Substitutions in a nanobody against a Marinobacterium DUF3081 family protein

Target, a DUF3081 family protein from Marinobacterium (possibly one domain of it): MEHRFSVVSALKAFNRITQRGEKGAEGHVLDGVTARAEYDGYTVSMTDGRVTLYIYFHNKYKFDFERSADLDRFMETLERLSE

Starting nanobody (VHH): QVQLVESGGGSVQAGGSLRLSCAASGNTSSIFEVGWFRQAPGKEREGVAALNLIIRSTYYADSVKGRFTVSLDNAKNTVYLQMNSLKPEDTALYYCAAQVEKDYDDLEGEVEYDYWGQGTQVTVSA

Structure prediction before any mutation:
Amino acid sequence: MEHRFSVVSALKAFNRITQRGEKGAEGHVLDGVTARAEYDGYTVSMTDGRVTLYIYFHNKYKFDFERSADLDRFMETLERLSE
Amino acid sequence: QVQLVESGGGSVQAGGSLRLSCAASGNTSSIFEVGWFRQAPGKEREGVAALNLIIRSTYYADSVKGRFTVSLDNAKNTVYLQMNSLKPEDTALYYCAAQVEKDYDDLEGEVEYDYWGQGTQVTVSA
């Protein structure tokens, strides 16, 4: 399944997780997704333990994953959280 | 379409301050990041500062950290670059640029700055 990715939607999901999620040692967690601001102050990441999305300076982005099915589920979760 | 207009440039002695403005018009609701760039003669354009309008994060190049501050006035659709403790090395043409909301097909990529101002000159004398 192909997904159209929106950096804006991902950033909105990041806000939702950091505003409404439970704070833990590694960041905030909501719906199984952990959102973290990296030590450099510019990079943010979101992960469900199987897929990680990094958004860097100037909103360069990269997904880190092994299986496309994992990515599909992650993308659906991020879209839901961006609402 | 988005239009960006910089203002506030000028000449100042080292140690002085200037505030640049980047006024946005048109479809401004689509903008999600504004960056400030500069280019000195004979050099490549470099990123100086940026403001992400969604997560409200800021970026500064190492050469300007602690001296430059970026801020937003939502009511005026204007982003500012406050430049303090200016050095001759800060002399350049300064541009603002905007990233607008788009969808991407790739799983790794770079978001481009689609709209650029014409630039405003900053000259810092010793």

Residues are numbered sequentially along each chain, not by an antibody scheme. The site combined a target helix bearing Val7, Val8, Leu11, Lys12 and Asn15, the N-terminal loop around Arg4, and the strands and loops around Tyr42 and from Phe57 to Phe65. Initially, the binder's CDR1 and CDR2 met the helix and neighbouring loops, while CDR3 hydrogen-bonded along the backbone of target Tyr61 and Phe63.

All structures and changes in binding were computed, and none was measured. Each candidate carried substitutions in the best binder so far, the incumbent, and was compared with it.

Candidate 1. For the E33Q, D103L and V111L variant, the interface was predicted to bind better. Binder Leu111 kept valine's contact with target Asn59, added a backbone hydrogen bond to it, and reached Lys60 and Tyr61. Binder residue 33 moved its hydrogen bond from target Asn59 to the Phe57 backbone, while Leu103 extended the packing on target Arg4 to Ser6. The credit could not be divided, and all three were carried forward.

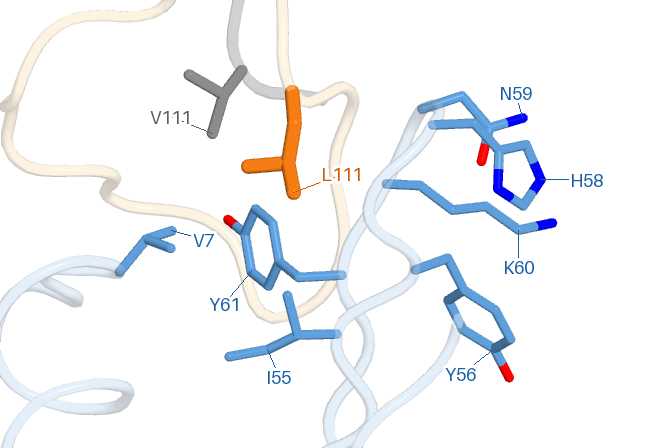
V111L beside target Asn59, Lys60 and Tyr61, with the old side chain gray, the new one orange and target residues blue. Only one of the repeated predictions is pictured each time, with dashes for its possible hydrogen bonds; a bond that most other predictions lack is treated as absent in the text.

Candidate 2. Together, L103D, Y104D and L107V seemed in the model to hurt binding. Binder Asp103 formed a salt bridge with target Arg4, but Asp104 lost tyrosine's packing on target Phe5 and Val7, and the shorter Val107 no longer reached target Met1 or Leu71. Lost nonpolar contact may have outweighed the new charge pair. The incumbent stayed.

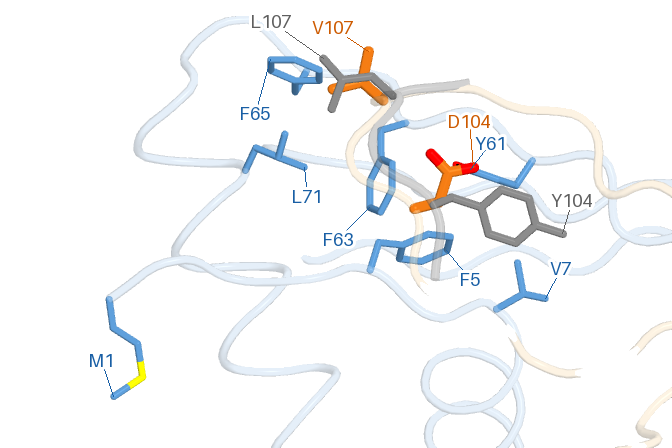
L107V and Y104D near target Met1, Phe5, Val7, Tyr61 and Leu71.

Candidate 3. Predicted affinity following Y104W, D106G and E110T turned out far lower. Binder Trp104 only grazed the target residues that tyrosine had packed against, and lost the backbone hydrogen bond to target Phe5. Binder Gly106 preserved the bond to target Tyr61, and position 110 remained peripheral. A poorly fitting indole was one possible cause, though glycine could also have loosened the loop. None was kept.

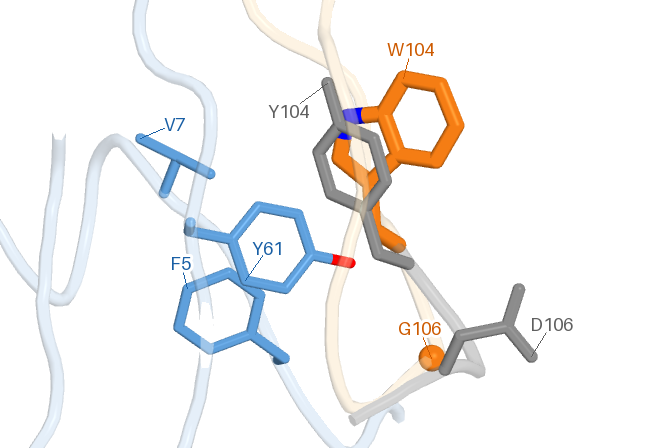
Y104W and D106G near target Phe5, Val7 and Tyr61.

Candidate 4. With L107M alone, the modelled interface bound better. Like leucine, binder Met107 hydrogen-bonded through its backbone to target Phe63 and packed against Phe65 and Leu71. It exchanged contact with target Met1 for packing on His3 and Phe63. A flexible nonpolar side chain plausibly suited this largely hydrophobic patch, and the candidate became the incumbent.

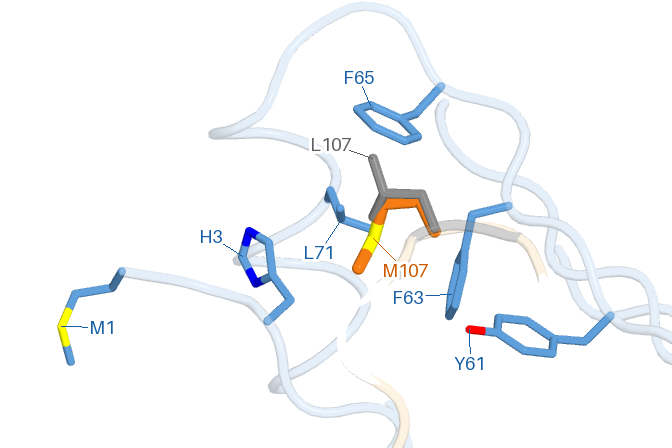
L107M among target Met1, His3, Phe63, Phe65 and Leu71.

Candidate 5. F32Y appeared not to matter for predicted binding. Either ring at binder position 32 rested on Val7 and Val8 of the target helix, and the added hydroxyl found no hydrogen-bond partner on the target. The incumbent kept phenylalanine.

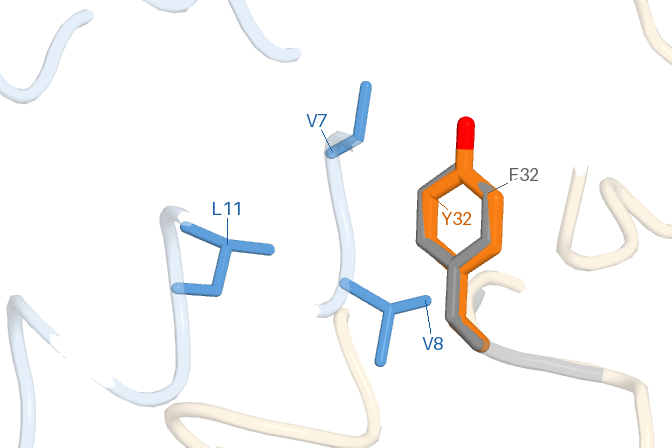
F32Y beside target Val7, Val8 and Leu11.

Candidate 6. After N52Y, the computed affinity was lower. Binder Tyr52 still packed on target Phe57 and added a hydrogen bond to His58, and binder Glu108 gained a salt bridge with target Lys60. However, binder Tyr60 lost its backbone hydrogen bond to target Tyr42, and binder Leu111 lost packing on target Val7 and Asn59. Accommodating the large ring may have disturbed the fit elsewhere, and Asn52 was retained.

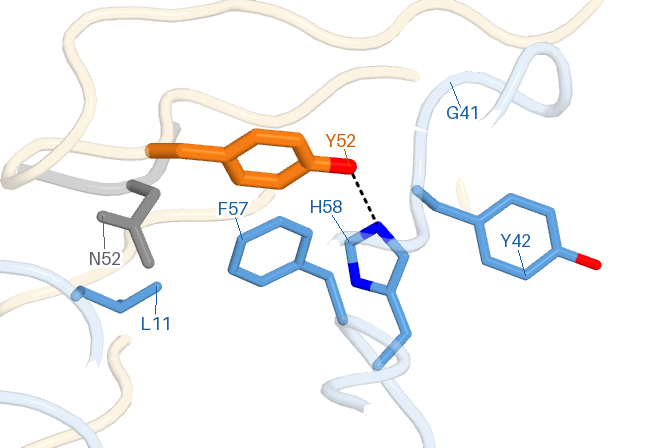
N52Y near target Tyr42, Phe57 and His58.

Candidate 7. The I55K, E108W and L111S variant was predicted to bind far worse. In the incumbent, binder Ile55 lay against target Leu11 and Phe57, Glu108 against target Lys62, and Leu111 against target Val7 and Asn59 through Tyr61. The variant could not be placed reliably, so its contacts were unknown. Putting charged or polar groups at two hydrophobic positions was a plausible cause, and the candidate was dropped.

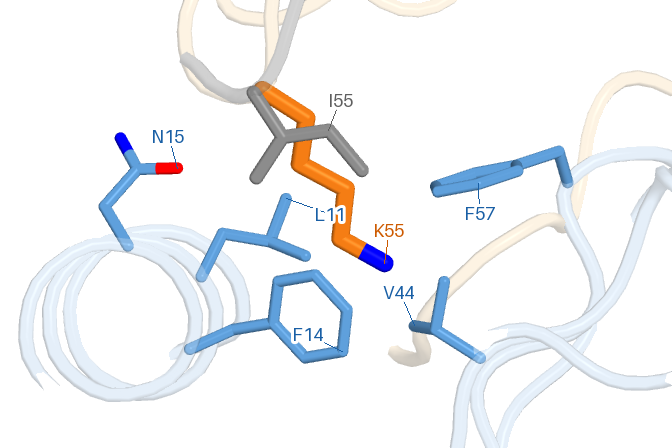
I55K laid onto the incumbent's pose, near target Leu11, Phe14 and Phe57.

Candidate 8. In combination, F32H, E101Q and D105G seemed to hurt predicted binding badly. Binder Phe32 had covered target Val7 and Val8, Glu101 had touched target Val8, and Asp105 had formed a salt bridge with target Arg4. The pose shifted, and none of the replacements held a consistent contact. The original residues may jointly have helped position the nanobody, and they were retained.

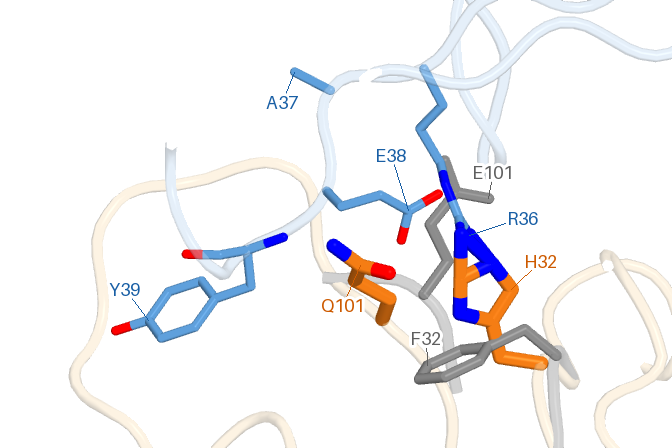
F32H and E101Q, with the old binder laid onto the new pose, near target Arg36, Ala37, Glu38 and Tyr39.

Candidate 9. Affinity following F32N, E101K and D105Y was computed to be far lower, and no trustworthy pose emerged. The binder again gave up the ring that covered target Val7 and Val8 and the acid that paired with target Arg4, while its charge at position 101 was reversed. This supported a role for the group without showing which member mattered most. The incumbent stood.

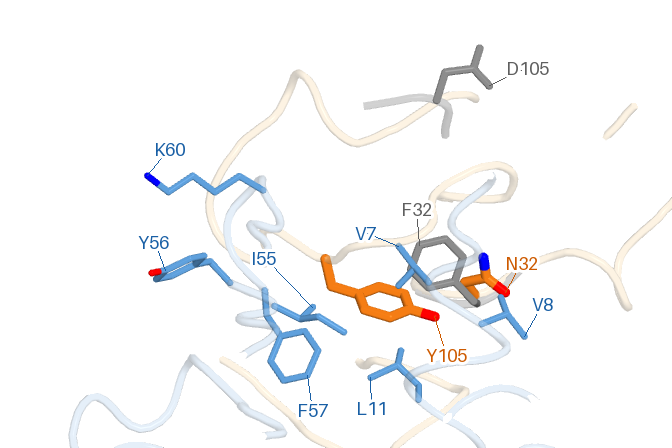
D105Y and F32N laid onto the incumbent's pose, with target Val7, Val8, Leu11 and Phe57.

Candidate 10. For the I55V variant, the predicted interface bound worse. Binder Val55 touched target Leu11 and Phe57 just as isoleucine had, so the contacts did not explain the difference. Being one carbon smaller, valine may have filled the space less completely. Ile55 stayed.

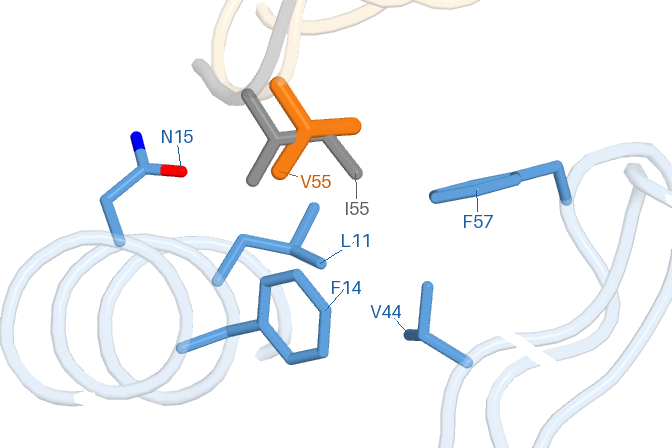
I55V near target Leu11, Phe14 and Phe57.

Candidate 11. Y59K, L103I and L111S together appeared to weaken modelled binding. Binder Ser111 still touched target Asn59 but lost the backbone hydrogen bond to it, along with packing on Val7, Lys60 and Tyr61. Binder Lys59 kept contact with target Tyr42 and traded His58 for Phe57, while Ile103 lost target Ser6. The retreat at position 111 was the most conspicuous change, but it was not isolated. All three were discarded.

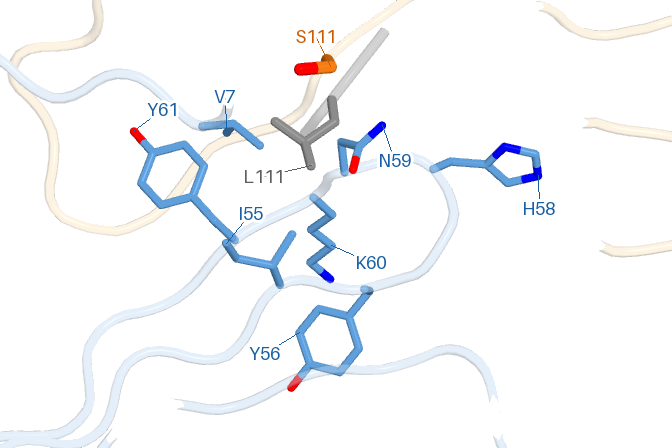
L111S beside target Val7, Asn59, Lys60 and Tyr61.

Candidate 12. With I54P, the expected affinity fell sharply. Binder Pro54 kept isoleucine's packing on target Leu11 and its backbone hydrogen bond to Asn15, but lost Lys12. The bond from binder Tyr60 to target Tyr42 also disappeared. Proline's constrained ring may have fitted the helix poorly or strained CDR2, and it was not adopted.

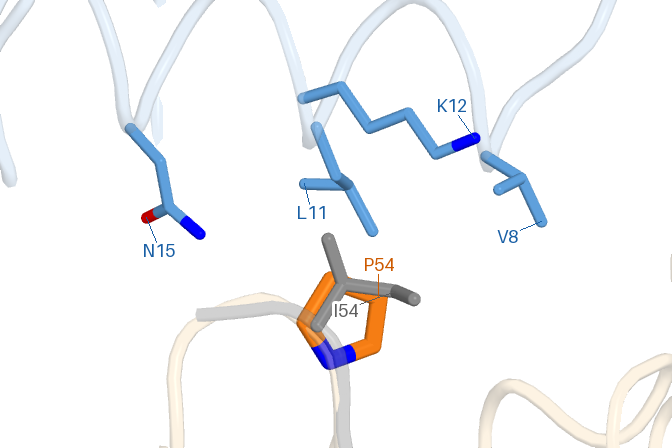
I54P against target Leu11, Lys12 and Asn15.

Candidate 13. The M107I interface was predicted to bind about as well as the incumbent's. Binder Ile107 retained the backbone hydrogen bond to target Phe63 and the packing on Phe65, yet lost the packing on His3, Phe63 and Leu71. Wider reach alone therefore could not explain methionine's earlier advantage over leucine. Met107 remained.

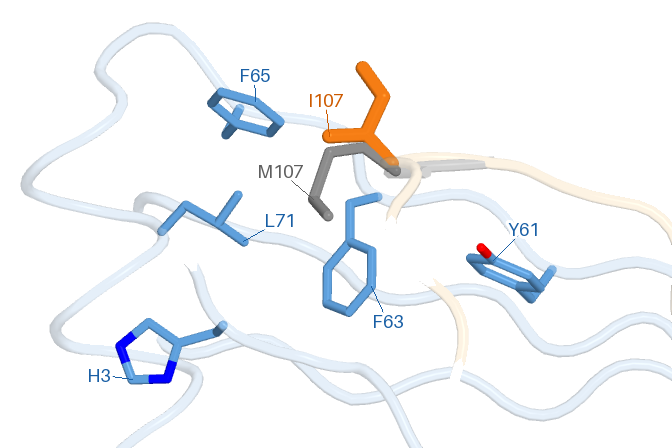
M107I near target His3, Phe63, Phe65 and Leu71.

Candidate 14. I54R seemed very harmful to predicted binding. Binder Arg54 kept target Leu11 and the backbone hydrogen bond to Asn15, and exchanged Lys12 for Val8. Binder Tyr60 again lost its bond to target Tyr42. A positive charge on a nonpolar helix face, close to target Lys12, was probably unfavorable. The incumbent was unchanged.

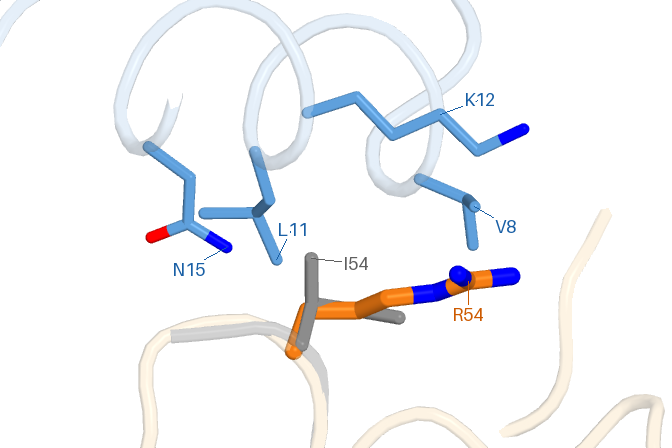
I54R against target Val8, Leu11, Lys12 and Asn15.

Candidate 15. Computed affinity following I54W turned out lower. Binder Trp54 preserved isoleucine's contacts with target Leu11, Lys12 and Asn15 and added Val8, so lost contacts were not the explanation. Together with the larger penalties for proline and arginine, this suggested that the helix favored both isoleucine's nonpolar character and its compact, branched shape. Ile54 was kept.

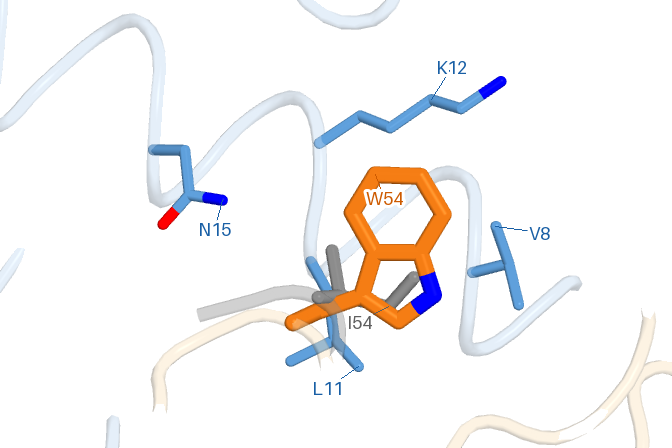
I54W against target Val8, Leu11, Lys12 and Asn15.

Candidate 16. For the S57F, Y59F and Q99R variant, the interface was modelled as binding better. Binder Ser57 had scarcely met the target, whereas the new phenylalanine packed on target Ala37 and Val44. Binder Phe59 kept target Tyr42 and exchanged His58 for Gly41 and Phe57. Binder Arg99 hydrogen-bonded to the backbone of target Phe57 and His58, where glutamine had held no lasting contact. Both the packing and the bonds may have contributed, and all three were carried forward.

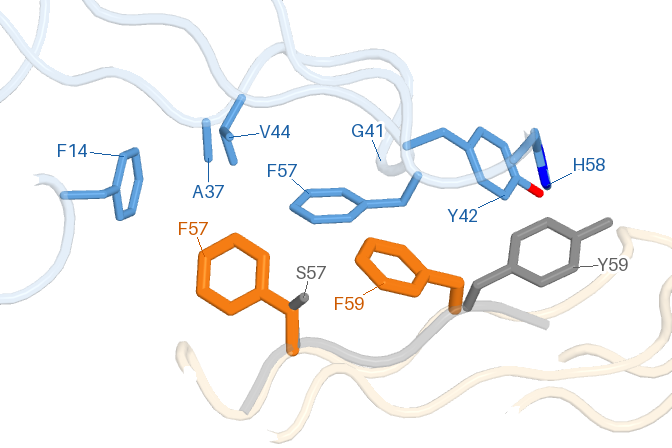
Y59F and S57F near target Ala37, Gly41, Tyr42, Val44 and Phe57.

Candidate 16 was the best overall, with a confidently modelled interface and far better predicted binding than the starting nanobody. It carried E33Q, S57F, Y59F, Q99R, D103L, L107M and V111L.

Final sequence: QVQLVESGGGSVQAGGSLRLSCAASGNTSSIFQVGWFRQAPGKEREGVAALNLIIRFTFYADSVKGRFTVSLDNAKNTVYLQMNSLKPEDTALYYCAARVEKLYDDMEGELEYDYWGQGTQVTVSA

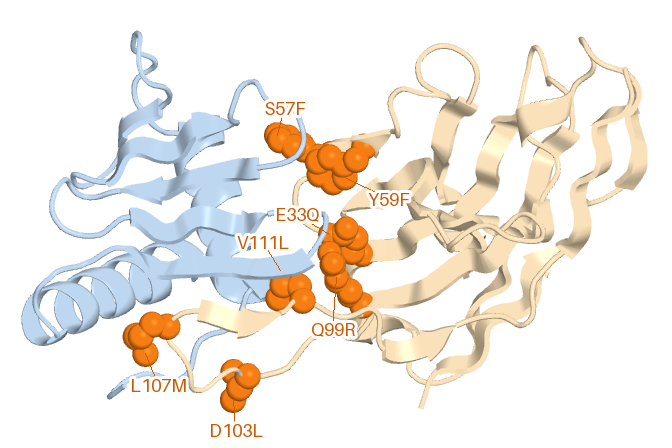
The whole final complex, with the target pale blue, the binder pale orange and side chains that differ from the start as orange spheres.

For this target, the predictions favored well-fitted nonpolar side chains on and beside the helix. Isoleucine was preferred at binder positions 54 and 55, against target Leu11, and phenylalanine or tyrosine served at 32, over target Val7 and Val8. In CDR3, methionine or isoleucine at 107 suited the patch around target Phe65. Tyr104, Leu111 and the backbone hydrogen bonds to target Phe5, Asn59, Tyr61 and Phe63 completed the core of the interface.

Other preferences rested only on grouped substitutions. These were binder phenylalanines at 57 and 59 over the target's Ala37 to Val44 region, Gln33 and Arg99 bonding to the backbone of the target's Phe57 and His58 loop, and Leu103 and Asp105 beside target Arg4.

The predictions argued against proline, arginine or tryptophan at binder position 54, valine at 55 and tyrosine at 52. Less directly, they disfavored replacing Tyr104, putting serine at 111 or lysine at 55, and changing Phe32, Glu101 and Asp105 together. An added contact was not enough to improve predicted binding when the side chain fitted poorly or disturbed the rest of the interface.